The target is the bacterial addiction module toxin RelE.

Target sequence: MSLKLFRTKIFLKEYQKLSMNDQHYAKYVAYVTALLTNQPLPPEALDHPLKGNFQNYKEFHISGDLLVIYTIEENYLKLIRIGTHAQLFE

Starting nanobody, numbered sequentially along the chain: QVQLVESGGGLVQAGGSLRLSCVVSGSIFNVIYVGWYRQAPGKQRELVAAIYSDGRAVYVDSVKGRFTISKDNAKKTVYLQMNSLKPEDTADYFCNLRQSDGRRGSVWGQGTQVTVSS

All the structures and binding effects described here are computed predictions, and none has been measured.

## Round 1: Y33F

What happens when Y33F takes the hydroxyl off a tyrosine in the binder's CDR1? Computed binding goes up, and this design becomes the incumbent, the best so far and the base for the next mutation. The tyrosine lies against the target's L46 and H48 and hydrogen bonds to its H61, while the phenylalanine keeps only the L46 contact. Lost contacts do not explain a gain, but a nonpolar ring may be cheaper to bury here.

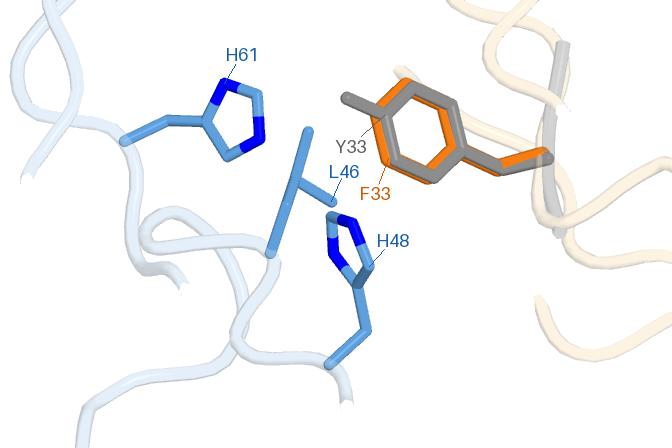
Y33F near the target's L46, H48 and H61, with the old side chain in gray, the new one in orange and target residues in blue. Throughout, dashed lines are the polar contacts of just the one model drawn; the text counts only contacts that most of the models share.

## Round 2: S100W and S106Y

Do two aromatic rings in CDR3, S100W and S106Y, make a difference? Predicted binding is about the same, so the incumbent stays. W100 extends the serine's contact with the target's K51 to L50 and G52. Y106 keeps the contact with the target's H85, reaches H61 and G64, and hydrogen bonds to the G64 backbone. Meanwhile, the binder's Y52 loses touch with the target's L46, which may offset the gains.

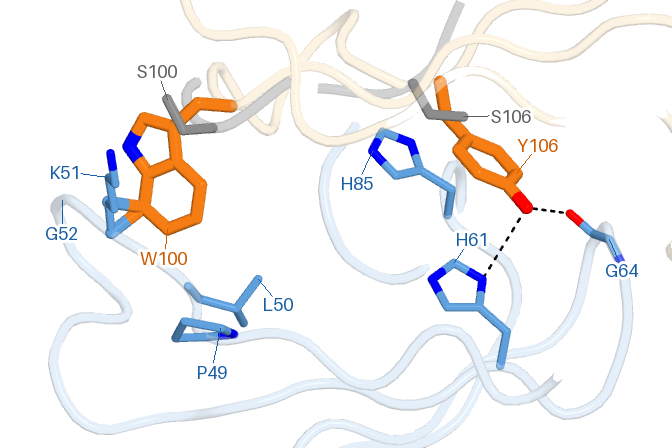
S100W and S106Y with the target's L50, K51, G52, H61, G64 and H85.

## Round 3: S106Q

How does a longer polar side chain, S106Q, fare on its own? It leaves predicted binding essentially unchanged and is not kept. Glutamine rests against the target's H85 just as serine does, and its amide finds no hydrogen bond partner on the target. The binder's F33 picks up a contact with the target's H48, without an evident benefit.

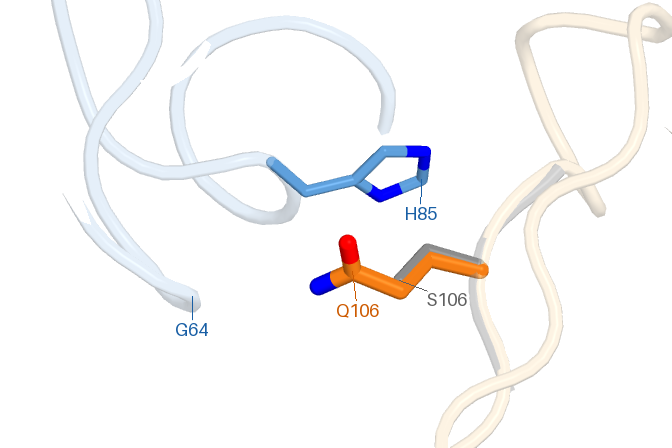
S106Q beside the target's G64 and H85.

## Round 4: A50Y

What does A50Y, a jump in size in CDR2, do? It is predicted to destabilize the complex severely and is dropped. The alanine's methyl group sits against the target's L46. With tyrosine, the binder cannot be placed reliably, so there are no new contacts to interpret. The ring is probably too big for the space.

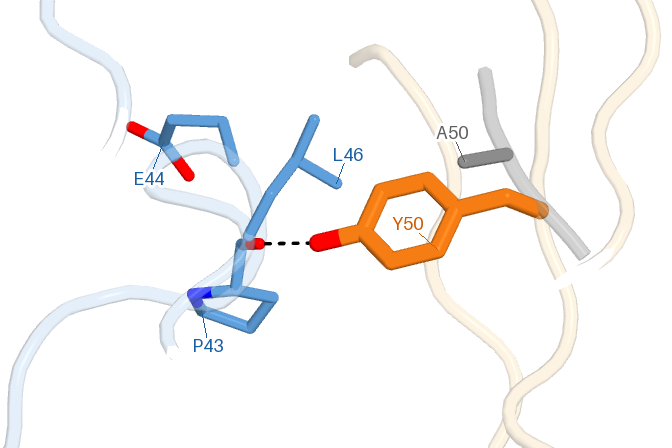
A50Y with the target's P43, E44 and L46.

## Round 5: G102L

Does it matter if G102L gives a CDR3 glycine a side chain? Computed binding hardly moves, and the incumbent holds. Glycine only grazes the target's H85 and F89. Leucine nestles against the target's L50, F54 and F89, and its backbone hydrogen bonds to H85. That looks like a good hydrophobic match, and the contacts do not explain why it brings no gain.

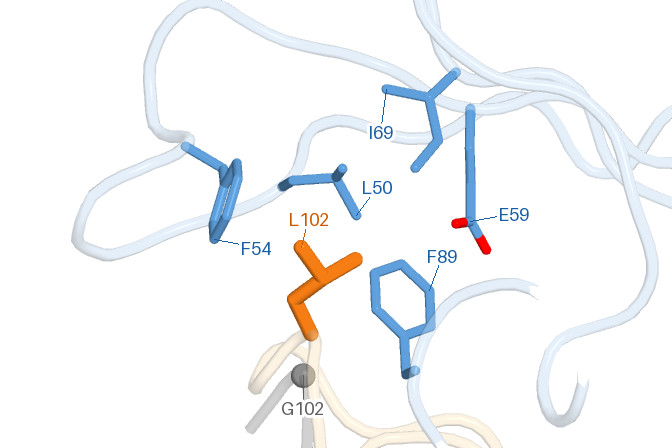
G102L among the target's L50, F54, E59, I69 and F89.

## Round 6: Y52W

What comes of enlarging a CDR2 ring with Y52W? Computed binding goes up sharply, making this the new incumbent. Tyrosine touches only the target's L46, whereas tryptophan spans both L46 and H48. The broad indole seems well suited to covering a leucine and a histidine ring together on this target loop.

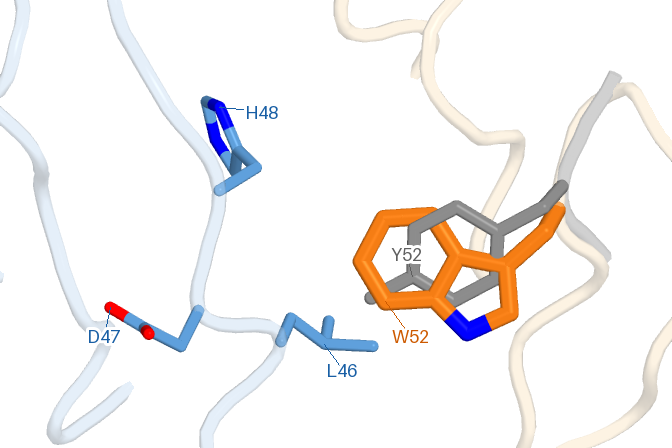
Y52W beside the target's L46, D47 and H48.

## Round 7: R98Y

What if R98Y trades a CDR3 charge for an aromatic ring? Predicted binding is reduced, and the arginine stays. R98 forms a salt bridge with the target's E59 and a hydrogen bond with its H85. Tyrosine still hydrogen bonds to E59 and lies against E59, H61 and H85, while the binder's V60 gains a contact with the target's E44. These additions apparently cannot make up for losing the charge pair and the bond to H85.

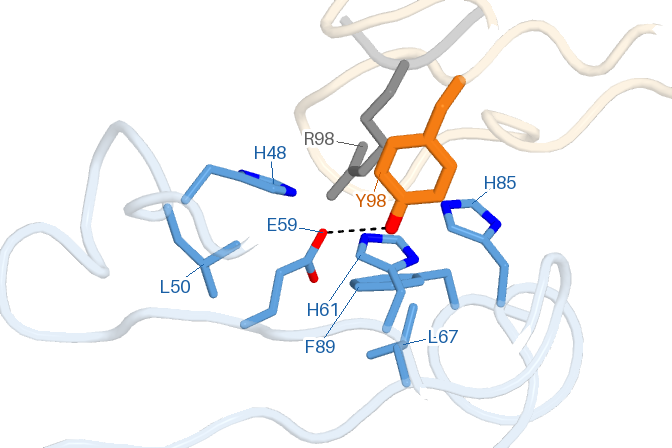
R98Y with target residues including E59, H61 and H85.

## Round 8: A50G

How does the binder respond to A50G, which removes a single methyl group? Computed binding goes down steeply, and the mutation is discarded. The methyl that meets the target's L46 is gone, and the model gives no trustworthy arrangement of the complex. Glycine may leave a cavity or loosen the binder's backbone. Together with A50Y, this suggests a snug site that needs a small side chain.

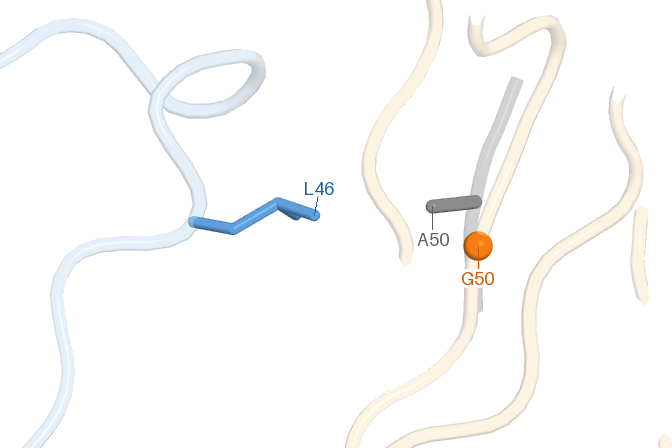
A50G next to the target's L46.

## Round 9: I32L

Does swapping isomers in CDR1, with I32L, change anything? The swap is predicted to destabilize the complex, so isoleucine remains. Both side chains touch the target's H48, and the contacts alone do not account for the difference. Isoleucine branches closer to the backbone, which may fit better or help hold the loop's shape.

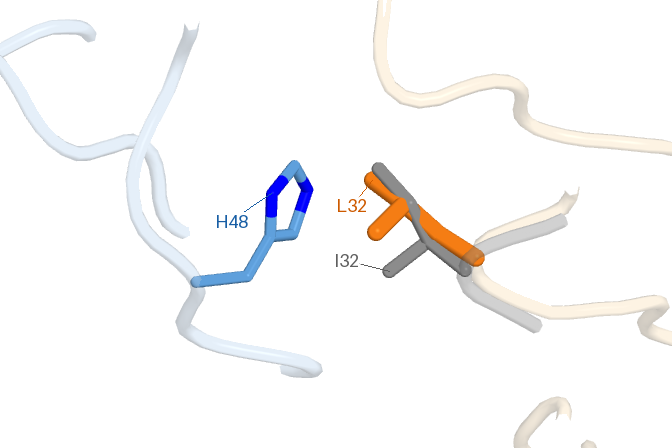
I32L next to the target's H48.

## Round 10: S106N

What about a shorter amide in CDR3, S106N? Predicted binding is reduced, and the incumbent stands. Like serine, asparagine leans on the target's H85, so the contacts offer no explanation. Polarity alone is an unlikely cause, since glutamine is tolerated on an earlier incumbent.

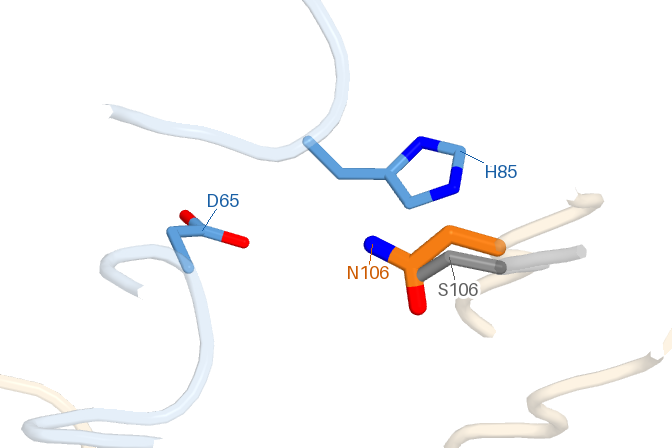
S106N near the target's D65 and H85.

## Round 11: F33S

What follows when F33S replaces the CDR1 ring with a small polar group? Computed binding goes down by a wide margin, and F33 is retained. In the incumbent, the phenylalanine covers the target's L46 and H48. The serine variant has no dependable docked structure, but such a short side chain would probably leave that surface uncovered.

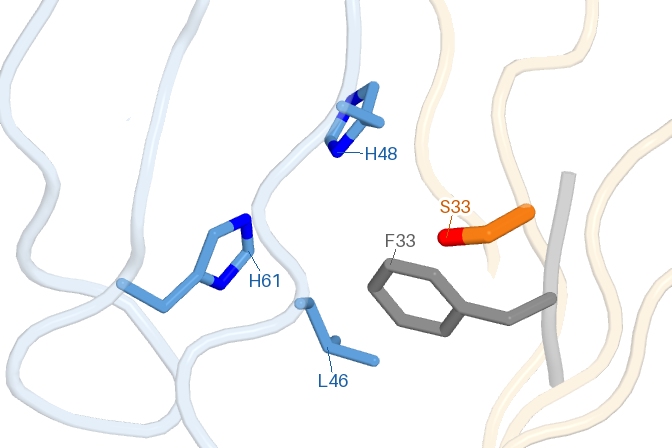
F33S with the target's L46, H48 and H61.

## Round 12: W52R

How does a long, charged side chain do in CDR2, with W52R? It is predicted to destabilize the complex strongly and is set aside. Arginine hydrogen bonds to the backbone of the target's D47 but gives up the tryptophan's contacts with L46 and H48. A polar link seems a poor substitute for a flat surface over those side chains.

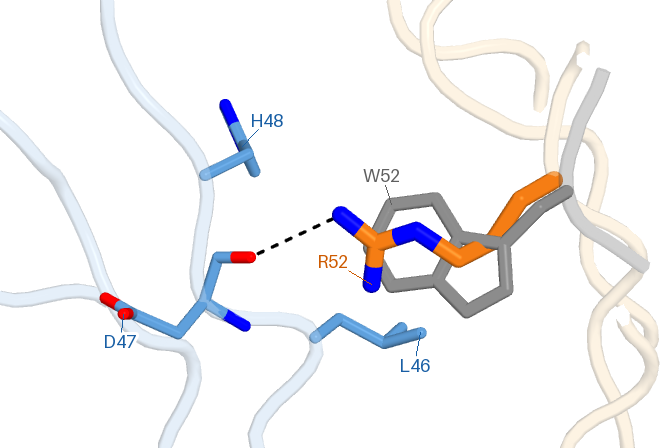
W52R beside the target's L46, D47 and H48.

## Round 13: R98V

What is the effect of R98V, which puts a short hydrophobic residue in CDR3? Predicted binding is greatly reduced, so the incumbent carries on. Valine can reproduce neither the salt bridge to the target's E59 nor the hydrogen bond to its H85. Their loss is a likely cause, though the variant's position on the target is too uncertain to confirm it.

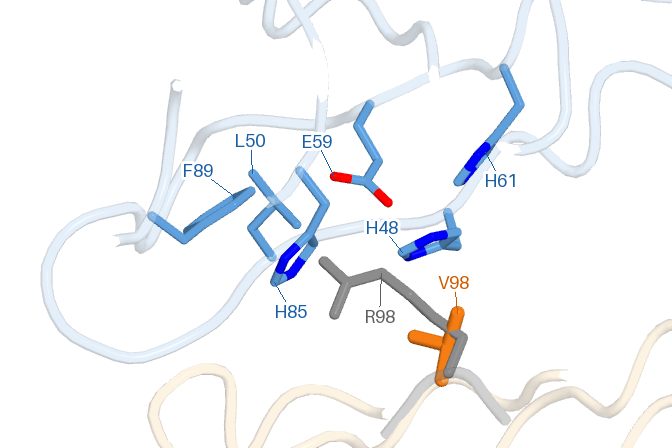
R98V laid onto the earlier design's pose, with target residues including E59, H61 and H85.

## Round 14: D101A and S106L

What do two nonpolar replacements in CDR3, D101A and S106L, do together? Predicted binding is improved, and both enter the incumbent. Position 101 has no persistent contact with the target before or after, and L106 keeps the serine's contact with the target's H85. Nearby, the binder's framework residue W108 gains packing and a hydrogen bond with the target's D65. The pair may help this end of the loop settle, but neither mutation is tested alone, so neither can take the credit.

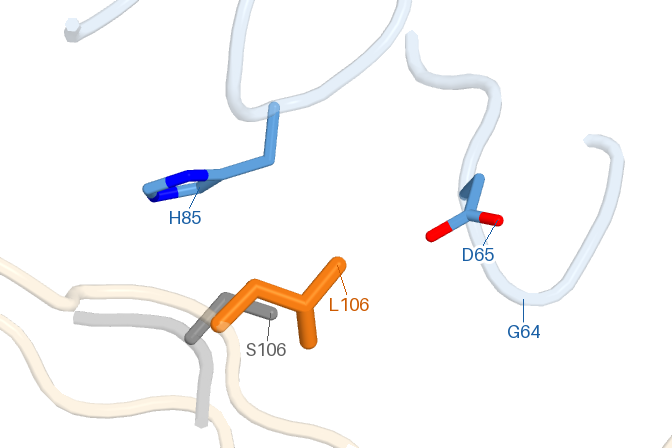
S106L near the target's G64, D65 and H85.

## Round 15: R98H

How does histidine compare with arginine in CDR3, in R98H? Computed binding goes down heavily, and the mutation is not carried forward. H98 hydrogen bonds to the target's H48 and E59, but the salt bridge and the contacts with H85 disappear. The binder's F33 also loses the target's H48. Shorter and mostly neutral, histidine seems unable to link E59 and H85 as arginine does.

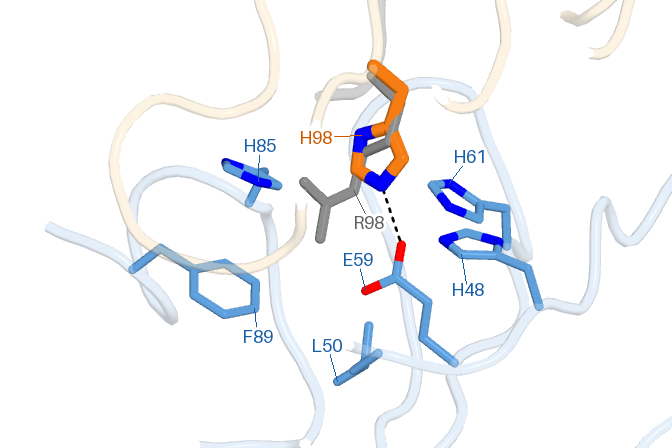
R98H with target residues including H48, E59 and H85.

## Round 16: W52N

Where does W52N, a small amide in CDR2, leave the design? Predicted binding is much reduced, and the tryptophan stays. Asparagine makes no lasting contact with the target, abandoning its L46 and H48. The binder's V58 also comes away from L46, which suggests that the large ring supports neighboring contacts as well as its own.

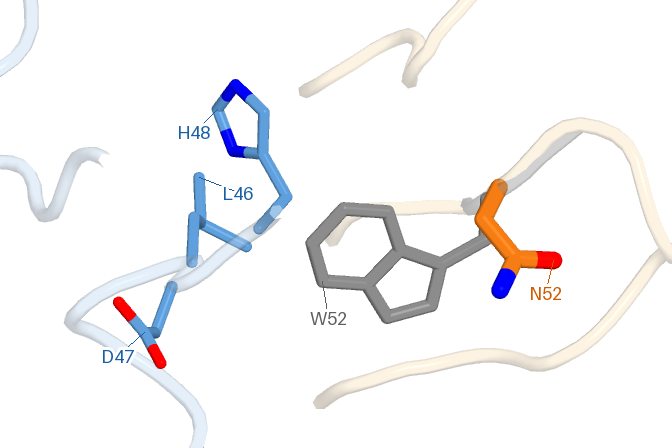
W52N beside the target's L46, D47 and H48.

## Round 17: W52L

What if the replacement is hydrophobic, as in W52L? It is predicted to destabilize the complex greatly, so the incumbent is kept. Leucine only brushes the target's L46 and misses H48, and the binder's V58 again loses L46. Across the variants at this position, a broad aromatic face appears to matter more than hydrophobicity alone.

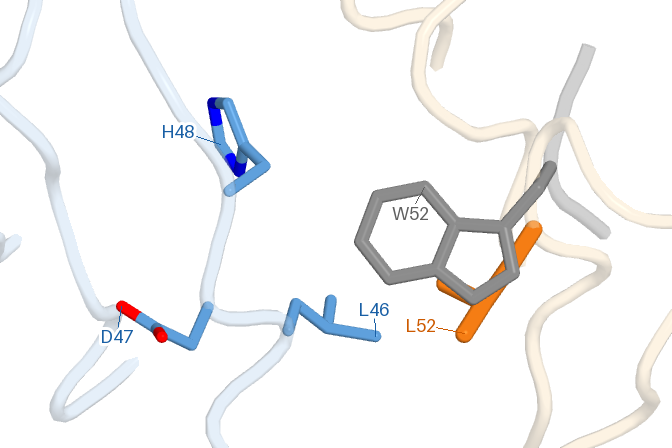
W52L beside the target's L46, D47 and H48.

## Round 18: R104G

What happens when R104G strips a side chain from CDR3? Computed binding goes up, and this variant takes over as the incumbent. The arginine has no consistent contact with the target, and glycine makes just a glancing one with the target's E90. That does little to explain the gain, which might come from letting the loop adopt a more favorable shape.

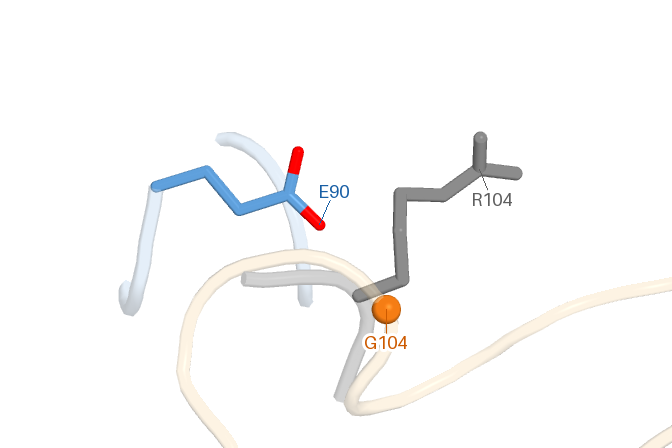
R104G near the target's E90.

## Round 19: F33Y and R98A

What results from restoring the CDR1 tyrosine with F33Y while trimming CDR3 with R98A? Computed binding goes down drastically, and neither mutation is adopted. In the incumbent, F33 meets the target's L46, H48 and H61, and R98 links the target's E59 and H85. The double mutant yields no credible bound structure. Earlier rounds give reason to suspect both changes, but this one cannot separate them.

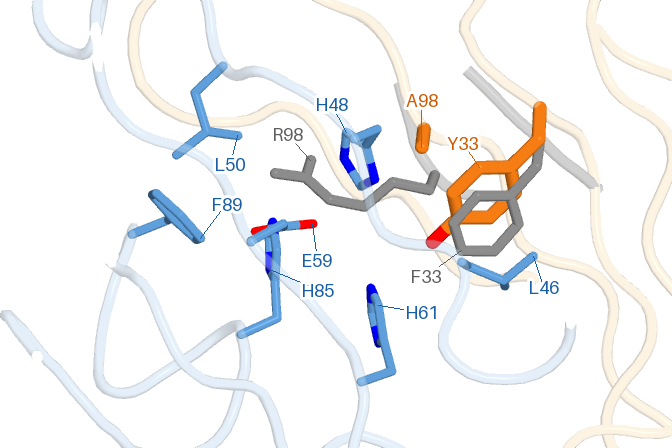
F33Y and R98A with target residues including L46, H48, E59, H61 and H85.

## What RelE wants from a binder

The best design overall is the incumbent from round 18, carrying Y33F, Y52W, D101A, R104G and S106L. Its predicted binding is greatly improved over the start, and its interface is modelled with confidence.

Final sequence: QVQLVESGGGLVQAGGSLRLSCVVSGSIFNVIFVGWYRQAPGKQRELVAAIWSDGRAVYVDSVKGRFTISKDNAKKTVYLQMNSLKPEDTADYFCNLRQSAGRGGLVWGQGTQVTVSS

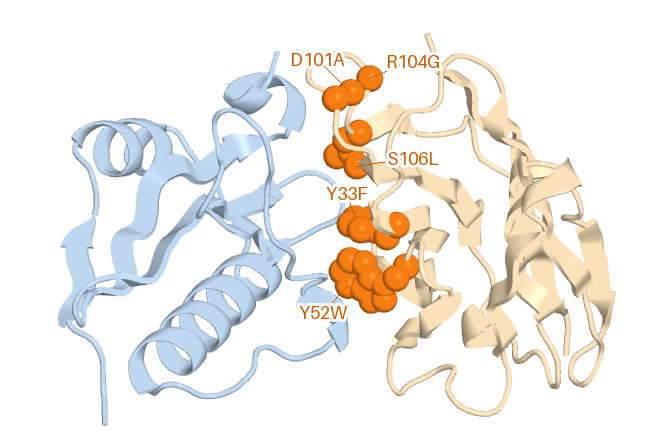
The whole final complex, with the target in pale blue, the binder in pale orange and the side chains that differ from the start as orange spheres.

The predictions favor a closely fitted, largely nonpolar cover for the target's L46 and H48. On the binder, that means tryptophan at 52, phenylalanine at 33, alanine at 50 and isoleucine rather than leucine at 32. The binder's L47 and V58 complete the surroundings of L46, though neither is varied.

They also favor arginine at binder position 98, where it pairs with the target's E59 and hydrogen bonds to H85. Farther along CDR3, the preferred choices are glycine at 104 and the combination of alanine at 101 with leucine at 106, for less certain reasons. The unmutated framework contributes too, with the binder's Y37 and W108 meeting the target around G64 and D65, and its Q44 hydrogen bonding to the target's N21.

The modelled results argue against shrinking the rings at 33 and 52, putting glycine or a bulky residue at 50, using asparagine at 106, or giving up the charge at 98. Extra contact is not enough in itself: the bulkier CDR3 variants of rounds 2 and 5 touch more of RelE with no gain in predicted binding.